Designing a minibinder against a Tylenchina NR LBD domain-containing protein

The target is an NR LBD domain-containing protein from Tylenchina.

Target sequence, possibly a single domain of the protein: MLMNLLNTEIKISRGDTLKDPAEIYPLHITIREVIENPSKIKGKRTEMRYEPYRMAKNEELCLIVYRRVLAAIDWVEYLAEMVDGLSTDDRIALVKSCFAPLLLFKCSARTAMVTEKDDILCLSNFAFVPRNIAKAYTDTYHLDNSLVERLINELVKPFRKLKITEEEVVCLSAIIVLNPMAKDLSETGIQKIS

Starting minibinder sequence: MSSDDFWDLLFKLLEILFAYIDIADNLSPEEEEKMDKEAKKIVKLYHPNLTDEEIDELMEEGDKISRSPEAKKKAKKARKEIIDFLKDLKK

Computed backbone of the complex, before any changes:
Amino acid sequence: MLMNLLNTEIKISRGDTLKDPAEIYPLHITIREVIENPSKIKGKRTEMRYEPYRMAKNEELCLIVYRRVLAAIDWVEYLAEMVDGLSTDDRIALVKSCFAPLLLFKCSARTAMVTEKDDILCLSNFAFVPRNIAKAYTDTYHLDNSLVERLINELVKPFRKLKITEEEVVCLSAIIVLNPMAKDLSETGIQKIS
Amino acid sequence: MSSDDFWDLLFKLLEILFAYIDIADNLSPEEEEKMDKEAKKIVKLYHPNLTDEEIDELMEEGDKISRSPEAKKKAKKARKEIIDFLKDLKK
Repeated sequence: MLMNLLNTEIKISRGDTLKDPAEIYPLHITIREVIENPSKIKGKRTEMRYEPYRMAKNEELCLIVYRRVLAAIDWVEYLAEMVDGLSTDDRIALVKSCFAPLLLFKCSARTAMVTEKDDILCLSNFAFVPRNIAKAYTDTYHLDNSLVERLINELVKPFRKLKITEEEVVCLSAIIVLNPMAKDLSETGIQKIS
Repeated sequence: MSSDDFWDLLFKLLEILFAYIDIADNLSPEEEEKMDKEAKKIVKLYHPNLTDEEIDELMEEGDKISRSPEAKKKAKKARKEIIDFLKDLKK
């Protein structure tokens, strides 16, 4: 079980193409279409790496989000098999419930694992957002970035202090995905993932 | 926290990050240089094996792409599209 979760995380993170995300996304395809015909996104999964090489610019954030949708679908599809199958509607319900918390969790946990200081938030395309670097000019534009600072203080710092492991990341990912409180989850779906 | 609470948090975070990028794209040349110096310090901290020249090349290539009028227009459209997509996904 744990080894299969670890292998799944590696497979999802590596993707299946070397193309630039800007060449691929957006895909103009629904979650239902992907679940009903998985071949439609074959070769559309770029690599997700959190090592910080550049400050986030332009549409990189949009590309990161599209990639994270595919990752959420992949986790739901894998875990649905592990619980003896789920209907298409139940899989869609789990994607909708897990996408936001899974994205926030992964960015925070991976930042803790690839950084030694509490100065940046890492994103899955080698990009980062600095905690404080914008303050000097954000005062001119009244930007409130306190949420980035809260994510660093409330998630990244605790994960780093706990020395969160790959095993813990994949186990928590499975817990986030298999949410029995997901909106519109069927009675059968609730029973299978409980 | 509910799934809806995490969606609200994600939308707020995206709003902040998009505003940050807009500010960065409209900096004066002097402000731009200051921002680039701070970014370079961070990259050097986490990648001590990269030379100054390698970092400068990465930053210059990114700047060429991000600052064109075409890239700025494309980015604005992409943001509306991703927000609309996420709202539909949440429904």

All structures and effects on binding here are computed rather than measured, with each outcome reflecting how a structure prediction model rates the interface.

1. The binder receives arginine in place of Ser3, phenylalanine in place of Leu13 and tryptophan in place of Phe85. Ser3 touches target Ser97, Leu13 meets target Leu147 and Leu151, and Phe85 rests on target Tyr66 and Val69. The result is a large predicted loss, and the starting design remains the current lead. The variant cannot be placed reliably on the target. Every new side chain is larger, so crowding is plausible, but no single substitution can be blamed.

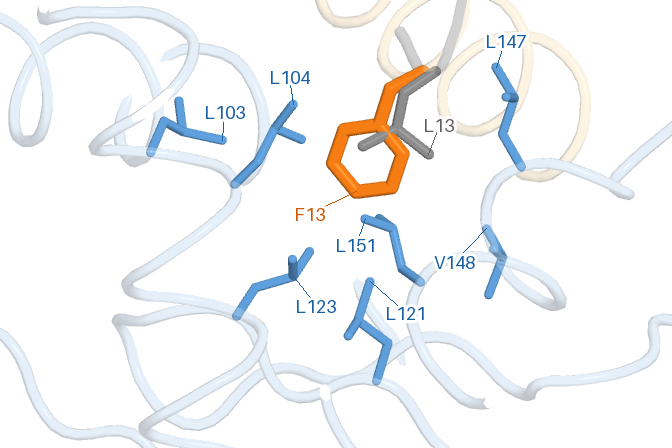
Phenylalanine in place of Leu13 near target Leu147 and Leu151, with the old side chain gray, the new one orange and target residues blue. Each close-up shows one of several predicted models, with close polar atoms joined by dashes; the description keeps to bonds found in a majority of the models.

2. This step puts lysine in place of Ile23, a helix 1 residue lying against target Tyr137, Tyr141 and Leu143. Computed binding goes down, and the substitution is dropped. Lys23 keeps only target Tyr141; elsewhere, binder Ser66 leaves target Asn58 and binder Lys12 reaches target Leu147. In this setting, a flexible, charged side chain probably covers the largely nonpolar patch less well than isoleucine.

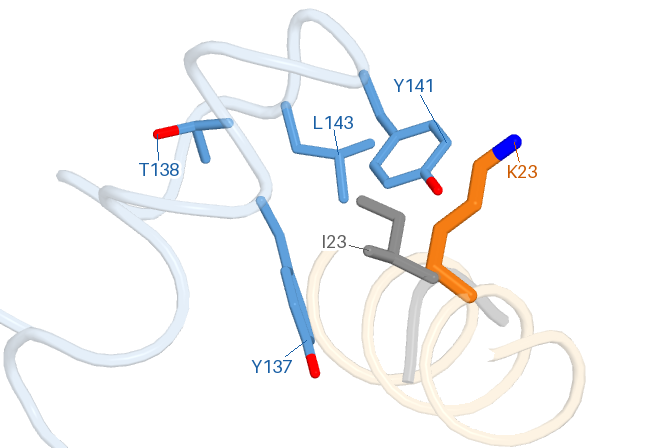
Lysine in place of Ile23, beside target Tyr137, Tyr141 and Leu143.

3. Valine goes in place of Tyr20, tryptophan in place of His47 and alanine in place of Arg79. Tyr20 contacts target Met55 and Pro130, the loop residue His47 hydrogen-bonds to the backbone of target Pro52 and touches Tyr53, and Arg79 grazes target Cys62. The variant underperforms badly in silico and is set aside. With no dependable model of the complex, lost aromatic packing or a disrupted loop hydrogen bond can only be suspected.

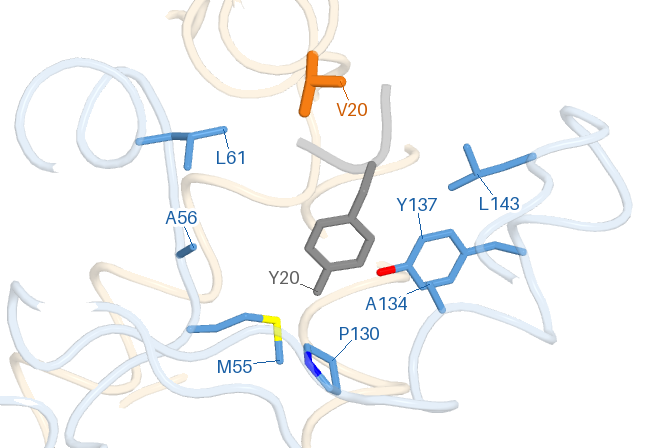
Valine in place of Tyr20, overlaid on the earlier design's pose near target Met55 and Pro130.

4. Helix 1 takes glutamate in place of Ile16, which sits against target Asp144, Asn145 and Leu147. This brings a predicted gain, and the variant becomes the current lead. Glu16 still touches target Leu147 and now hydrogen-bonds to its backbone, while binder Lys74 gains a salt bridge to target Glu59. The carboxylate likely satisfies a backbone amide, something isoleucine cannot do.

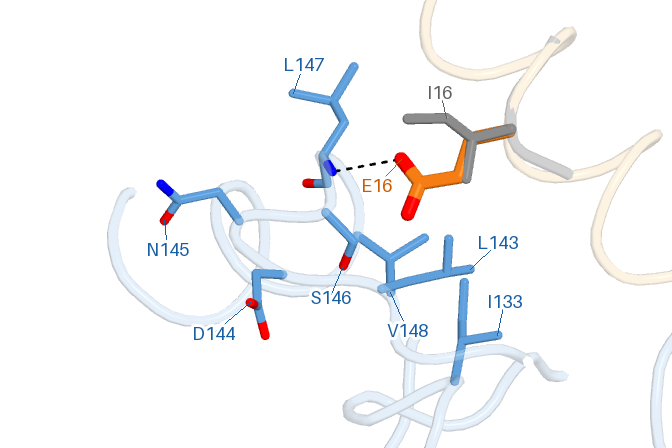
Glutamate in place of Ile16, with target Asp144, Asn145, Ser146 and Leu147.

5. The substitutions are leucine in place of Ile21, arginine in place of Lys74 and leucine in place of Ile82. Ile21 touches target Lys57 and Leu61; on helix 4, Lys74 pairs with target Glu59 and Ile82 meets target Cys62, Val65 and Tyr66. Computed binding goes up, and all three are carried forward. Leu21 adds target Asn58, Leu82 keeps the same partners, and Arg74 has no stable contact in this model. Binder Asp22 and Asp25 now hydrogen-bond to target Asn58, suggesting that altered side-chain branching lets helix 1 settle better, although the contributions cannot be separated.

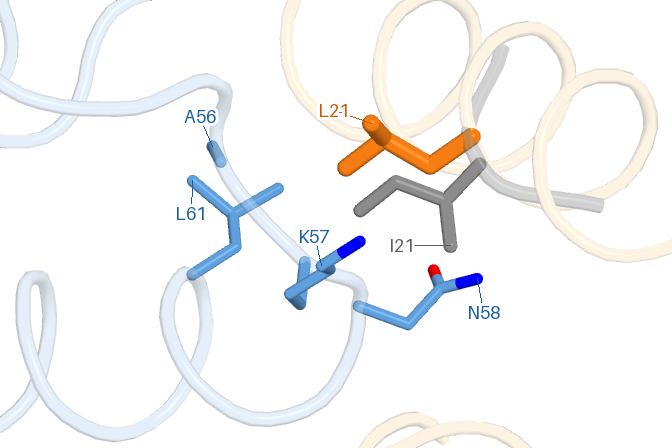
Leucine in place of Ile21, next to target Lys57, Asn58 and Leu61.

6. This step combines tyrosine in place of Ser3, aspartate in place of Leu50 and serine in place of Leu89. Ser3 contacts target Ser97, the loop residue Leu50 contacts target Tyr53, and Leu89 lies on target Ile31 and Phe99. The set is predicted to diminish binding and is not kept. Tyr3 adds target Lys96, but Asp50 and Ser89 only skim the surface. The loss of leucine packing probably outweighs the added contact.

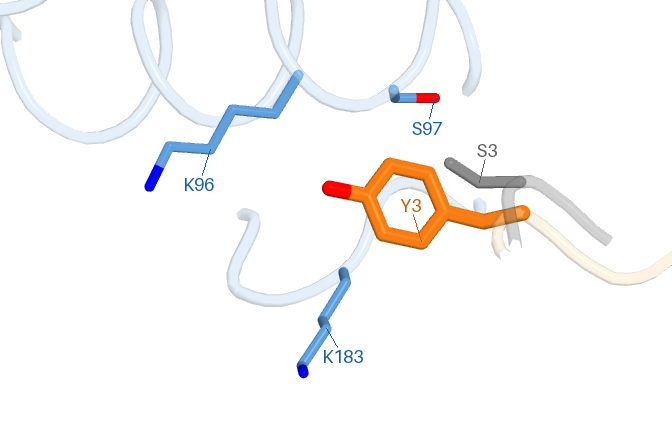
Tyrosine in place of Ser3, near target Lys96 and Ser97.

7. Tyrosine is introduced in place of each of Leu14, Arg79 and Leu89. Leu14 touches target Leu61, Arg79 brushes target Asn58 and Cys62, and Leu89 meets target Ile31 and Phe99. Computed binding goes down sharply, so the current lead stands. Tyr14 and Tyr89 hydrogen-bond to the target backbone at Leu61 and Ile29, respectively, and both make nonpolar contacts, while Tyr79 stays marginal. These contacts do not explain the loss, though bulky rings may strain sites that fit leucine.

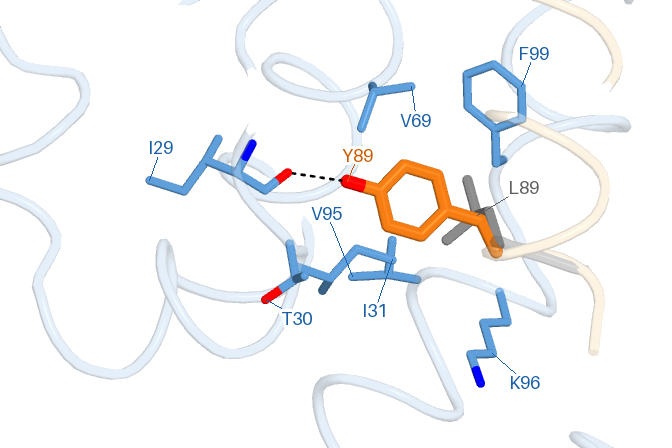
Tyrosine in place of Leu89, among target Ile29, Ile31, Val69 and Phe99.

8. Aspartate goes in place of Leu13, which nestles against target Leu147 and Leu151. A predicted loss follows, and leucine stays. Asp13 forms a salt bridge with target Arg150 but gives up Leu151, and binder Glu16 shifts its hydrogen bond from target Leu147 to Ser146. The ion pair apparently fails to repay the cost of bringing a charge onto a hydrophobic patch.

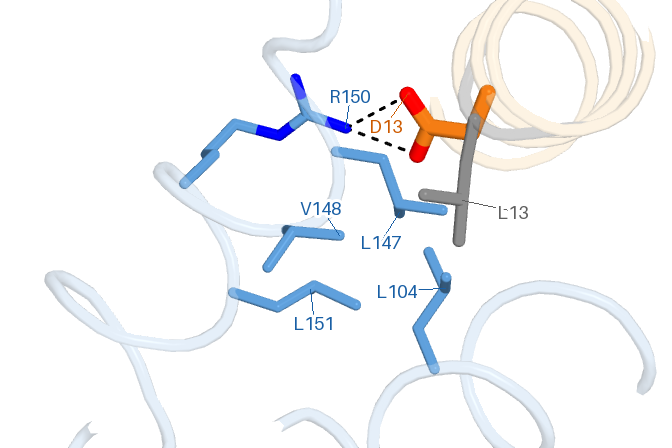
Aspartate in place of Leu13, with target Leu147, Arg150 and Leu151.

9. The binder takes tyrosine in place of Leu10, arginine in place of Met35 and glutamine in place of Glu38. Leu10 contacts target Phe99, Ala100 and Leu103; on helix 2, Met35 and Glu38 touch target Ile133, and Met35 also meets target Met55. Computed binding is essentially unchanged, and none is adopted. Tyr10 retains target Phe99 and Leu103, while Arg35 and Gln38 both touch target Met55. Arg35 also lies near the like charge of target Lys57, so small benefits and costs may cancel.

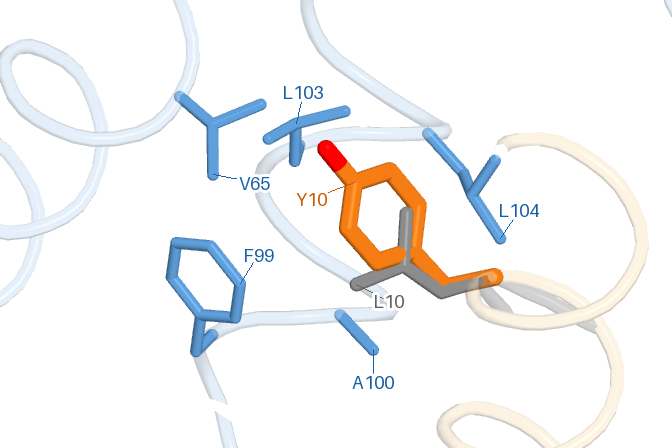
Tyrosine in place of Leu10, beside target Phe99, Ala100 and Leu103.

10. This step puts asparagine in place of Lys12, a helix 1 residue in glancing contact with target Leu147. The variant performs about the same in silico and is not retained. Asn12 makes equally faint contact, which suggests that this position contributes little.

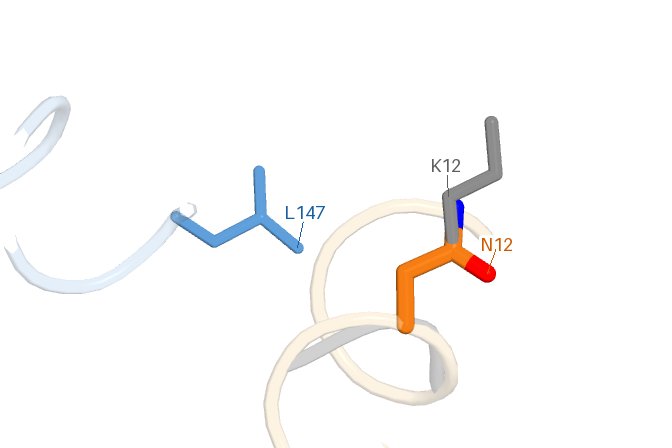
Asparagine in place of Lys12, near target Leu147.

11. Helix 3 receives phenylalanine in place of Ile65, which has no consistent partner on the target. Predicted binding holds level, and isoleucine remains. The ring only just reaches target Glu59, probably burying too little surface to matter.

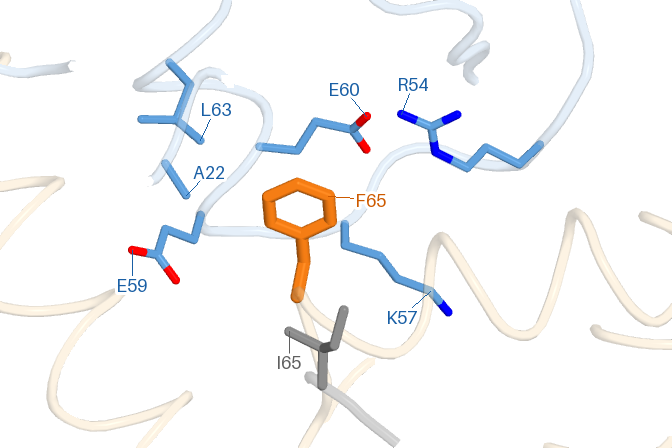
Phenylalanine in place of Ile65 near target Lys57 and Glu59, with the old binder overlaid on the new pose.

12. Lysine in place of Ile23 is combined with isoleucine in place of Val43 and asparagine in place of Asp63. Ile23 touches target Tyr137, Tyr141 and Leu143, Val43 on helix 2 meets target Phe128, and Asp63 on helix 3 forms a salt bridge with target Lys57. The combination is predicted to boost binding and becomes the current lead. Lys23 lies along target Ala136 and Tyr137, Ile43 spans target Tyr53 and Phe128, and Asn63 loses the salt bridge. Binder His47 also settles against target Pro52. Since Lys23 alone gives a predicted loss in step 2, fuller packing by Ile43 is a plausible contributor, but it is not tested separately, and the lysine now has different surroundings.

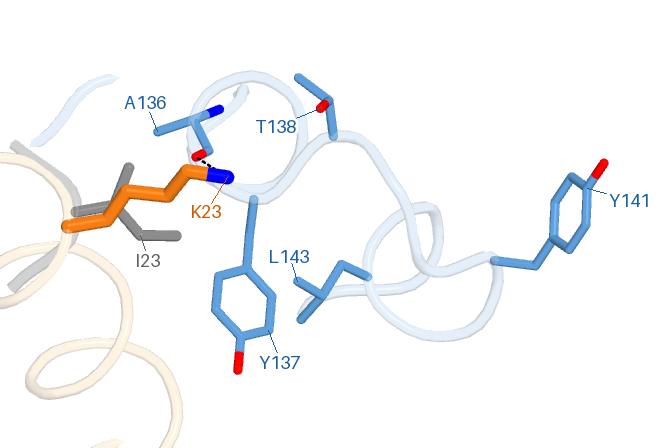
Lysine in place of Ile23, with target Ala136, Tyr137 and Tyr141.

13. Phenylalanine goes in place of Tyr20, whose ring lies among target Val129, Pro130, Ile133 and Ala136. There is no clear predicted change, so tyrosine stays. Phe20 keeps most of these target partners, trading Ala136 for Met55 and Tyr137. The hydroxyl group appears dispensable on this mostly nonpolar surface.

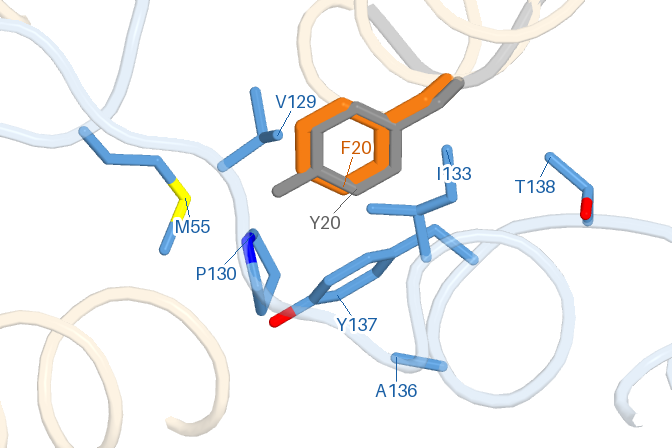
Phenylalanine in place of Tyr20, among target Met55, Val129, Pro130 and Ile133.

14. The substitutions are tyrosine in place of Phe6, phenylalanine in place of Ala78 and glutamine in place of Leu86. Phe6 rests on target Ala100 and Pro101; on helix 4, Ala78 faces target Cys62 and Leu86 contacts target Val65 and Phe99. The predicted loss is large, and the variant is discarded. Tyr6 keeps the same partners, Phe78 extends to target Val65 and Tyr66, and Gln86 disengages. Binder Leu14 and Phe18 lose target Leu61 and Cys62, respectively. The new ring may wedge helix 1 away while glutamine removes a hydrophobic anchor, but neither effect is isolated.

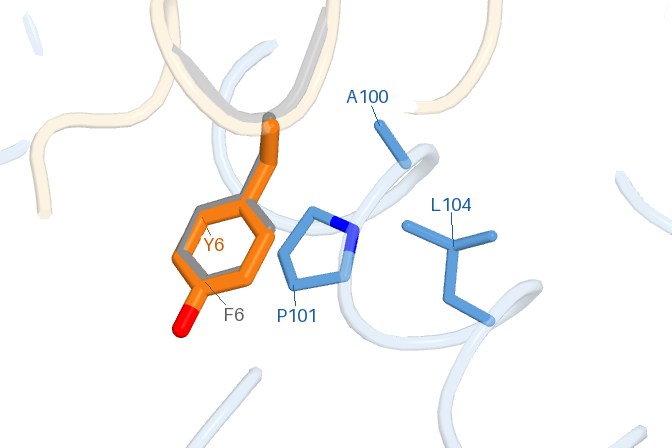
Tyrosine in place of Phe6, beside target Ala100, Pro101 and Leu104.

15. This step brings phenylalanine in place of Tyr20, asparagine in place of Tyr46 and lysine in place of Arg74. Tyr20 occupies the patch around target Pro130. Tyr46 on helix 2 touches target Pro52, Thr115 and Ile120 and hydrogen-bonds to target Asp119 and the Lys117 backbone. Arg74, in the current lead, pairs with target Glu59. Computed binding stays about the same, and the set is not kept. Phe20 holds its patch, Asn46 retains only the hydrogen bond to target Asp119, and Lys74 finds no lasting partner. The contacts leave unexplained why shedding so much costs so little.

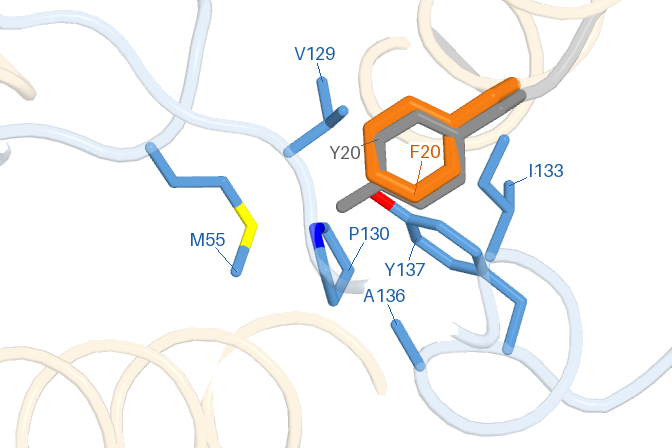
Phenylalanine in place of Tyr20, near target Val129, Pro130, Ile133 and Tyr137.

16. Helix 2 takes isoleucine in place of Ala39, which touches target Met55. The effect in silico is neutral, and alanine is retained. Ile39 adds target Phe128, but binder Leu21 loses target Ala56 and Lys57, so the extra bulk may simply redistribute the packing.

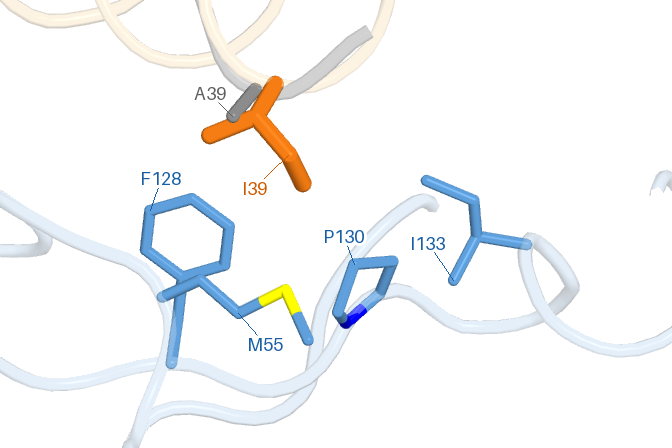
Isoleucine in place of Ala39, with target Met55 and Phe128.

The best design is the lead from step 12, which far outperforms the starting binder in silico. It carries Glu16, Leu21, Lys23, Ile43, Asn63, Arg74 and Leu82.

Final sequence: MSSDDFWDLLFKLLEELFAYLDKADNLSPEEEEKMDKEAKKIIKLYHPNLTDEEIDELMEEGNKISRSPEAKKRAKKARKELIDFLKDLKK

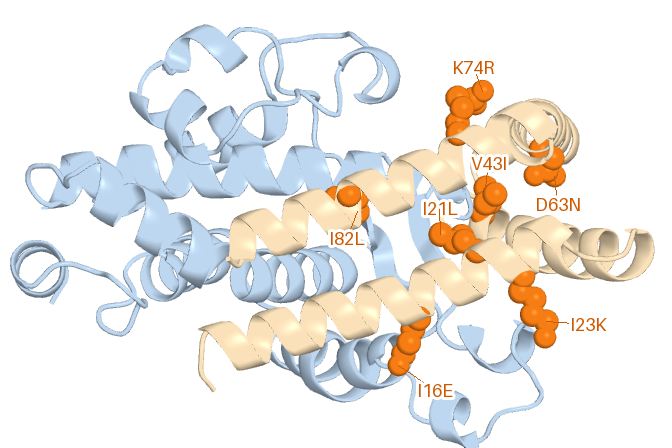
The final complex, with the target pale blue, the binder pale orange and side chains that differ from the start as orange spheres.

The predictions favor a broad hydrophobic face with well-placed hydrogen bonds. On binder helix 1, Phe6, Trp7 and Leu10 cover the region around target Ala100, Leu13 meets target Leu147 and Leu151, and Leu14, Leu17, Phe18 and Leu21 gather around target Leu61. Binder helix 4 adds nonpolar packing through Leu82, Phe85, Leu86 and Leu89, while binder Ile42 and Ile43 meet target Phe128. The best-supported polar choice is glutamate at binder position 16, which bonds to the target backbone and gives a predicted gain by itself. Binder Asp22 and Asp25 supply acceptors for target Asn58. Either tyrosine or phenylalanine serves at binder position 20, and positions 12, 39 and 65 tolerate the substitutions tried, as do 10 and 46 within combinations.

The predictions disfavor aspartate at binder position 13 and support lysine at 23 only in combination. Less certainly, because the substitutions come in groups, they argue against larger aromatic side chains at binder positions 13, 14, 47, 78, 85 and 89, against losing the ring at 20, and against polar replacements for the leucines at 50, 86 and 89. New polar contacts are expected to help most when they leave the hydrophobic fit intact.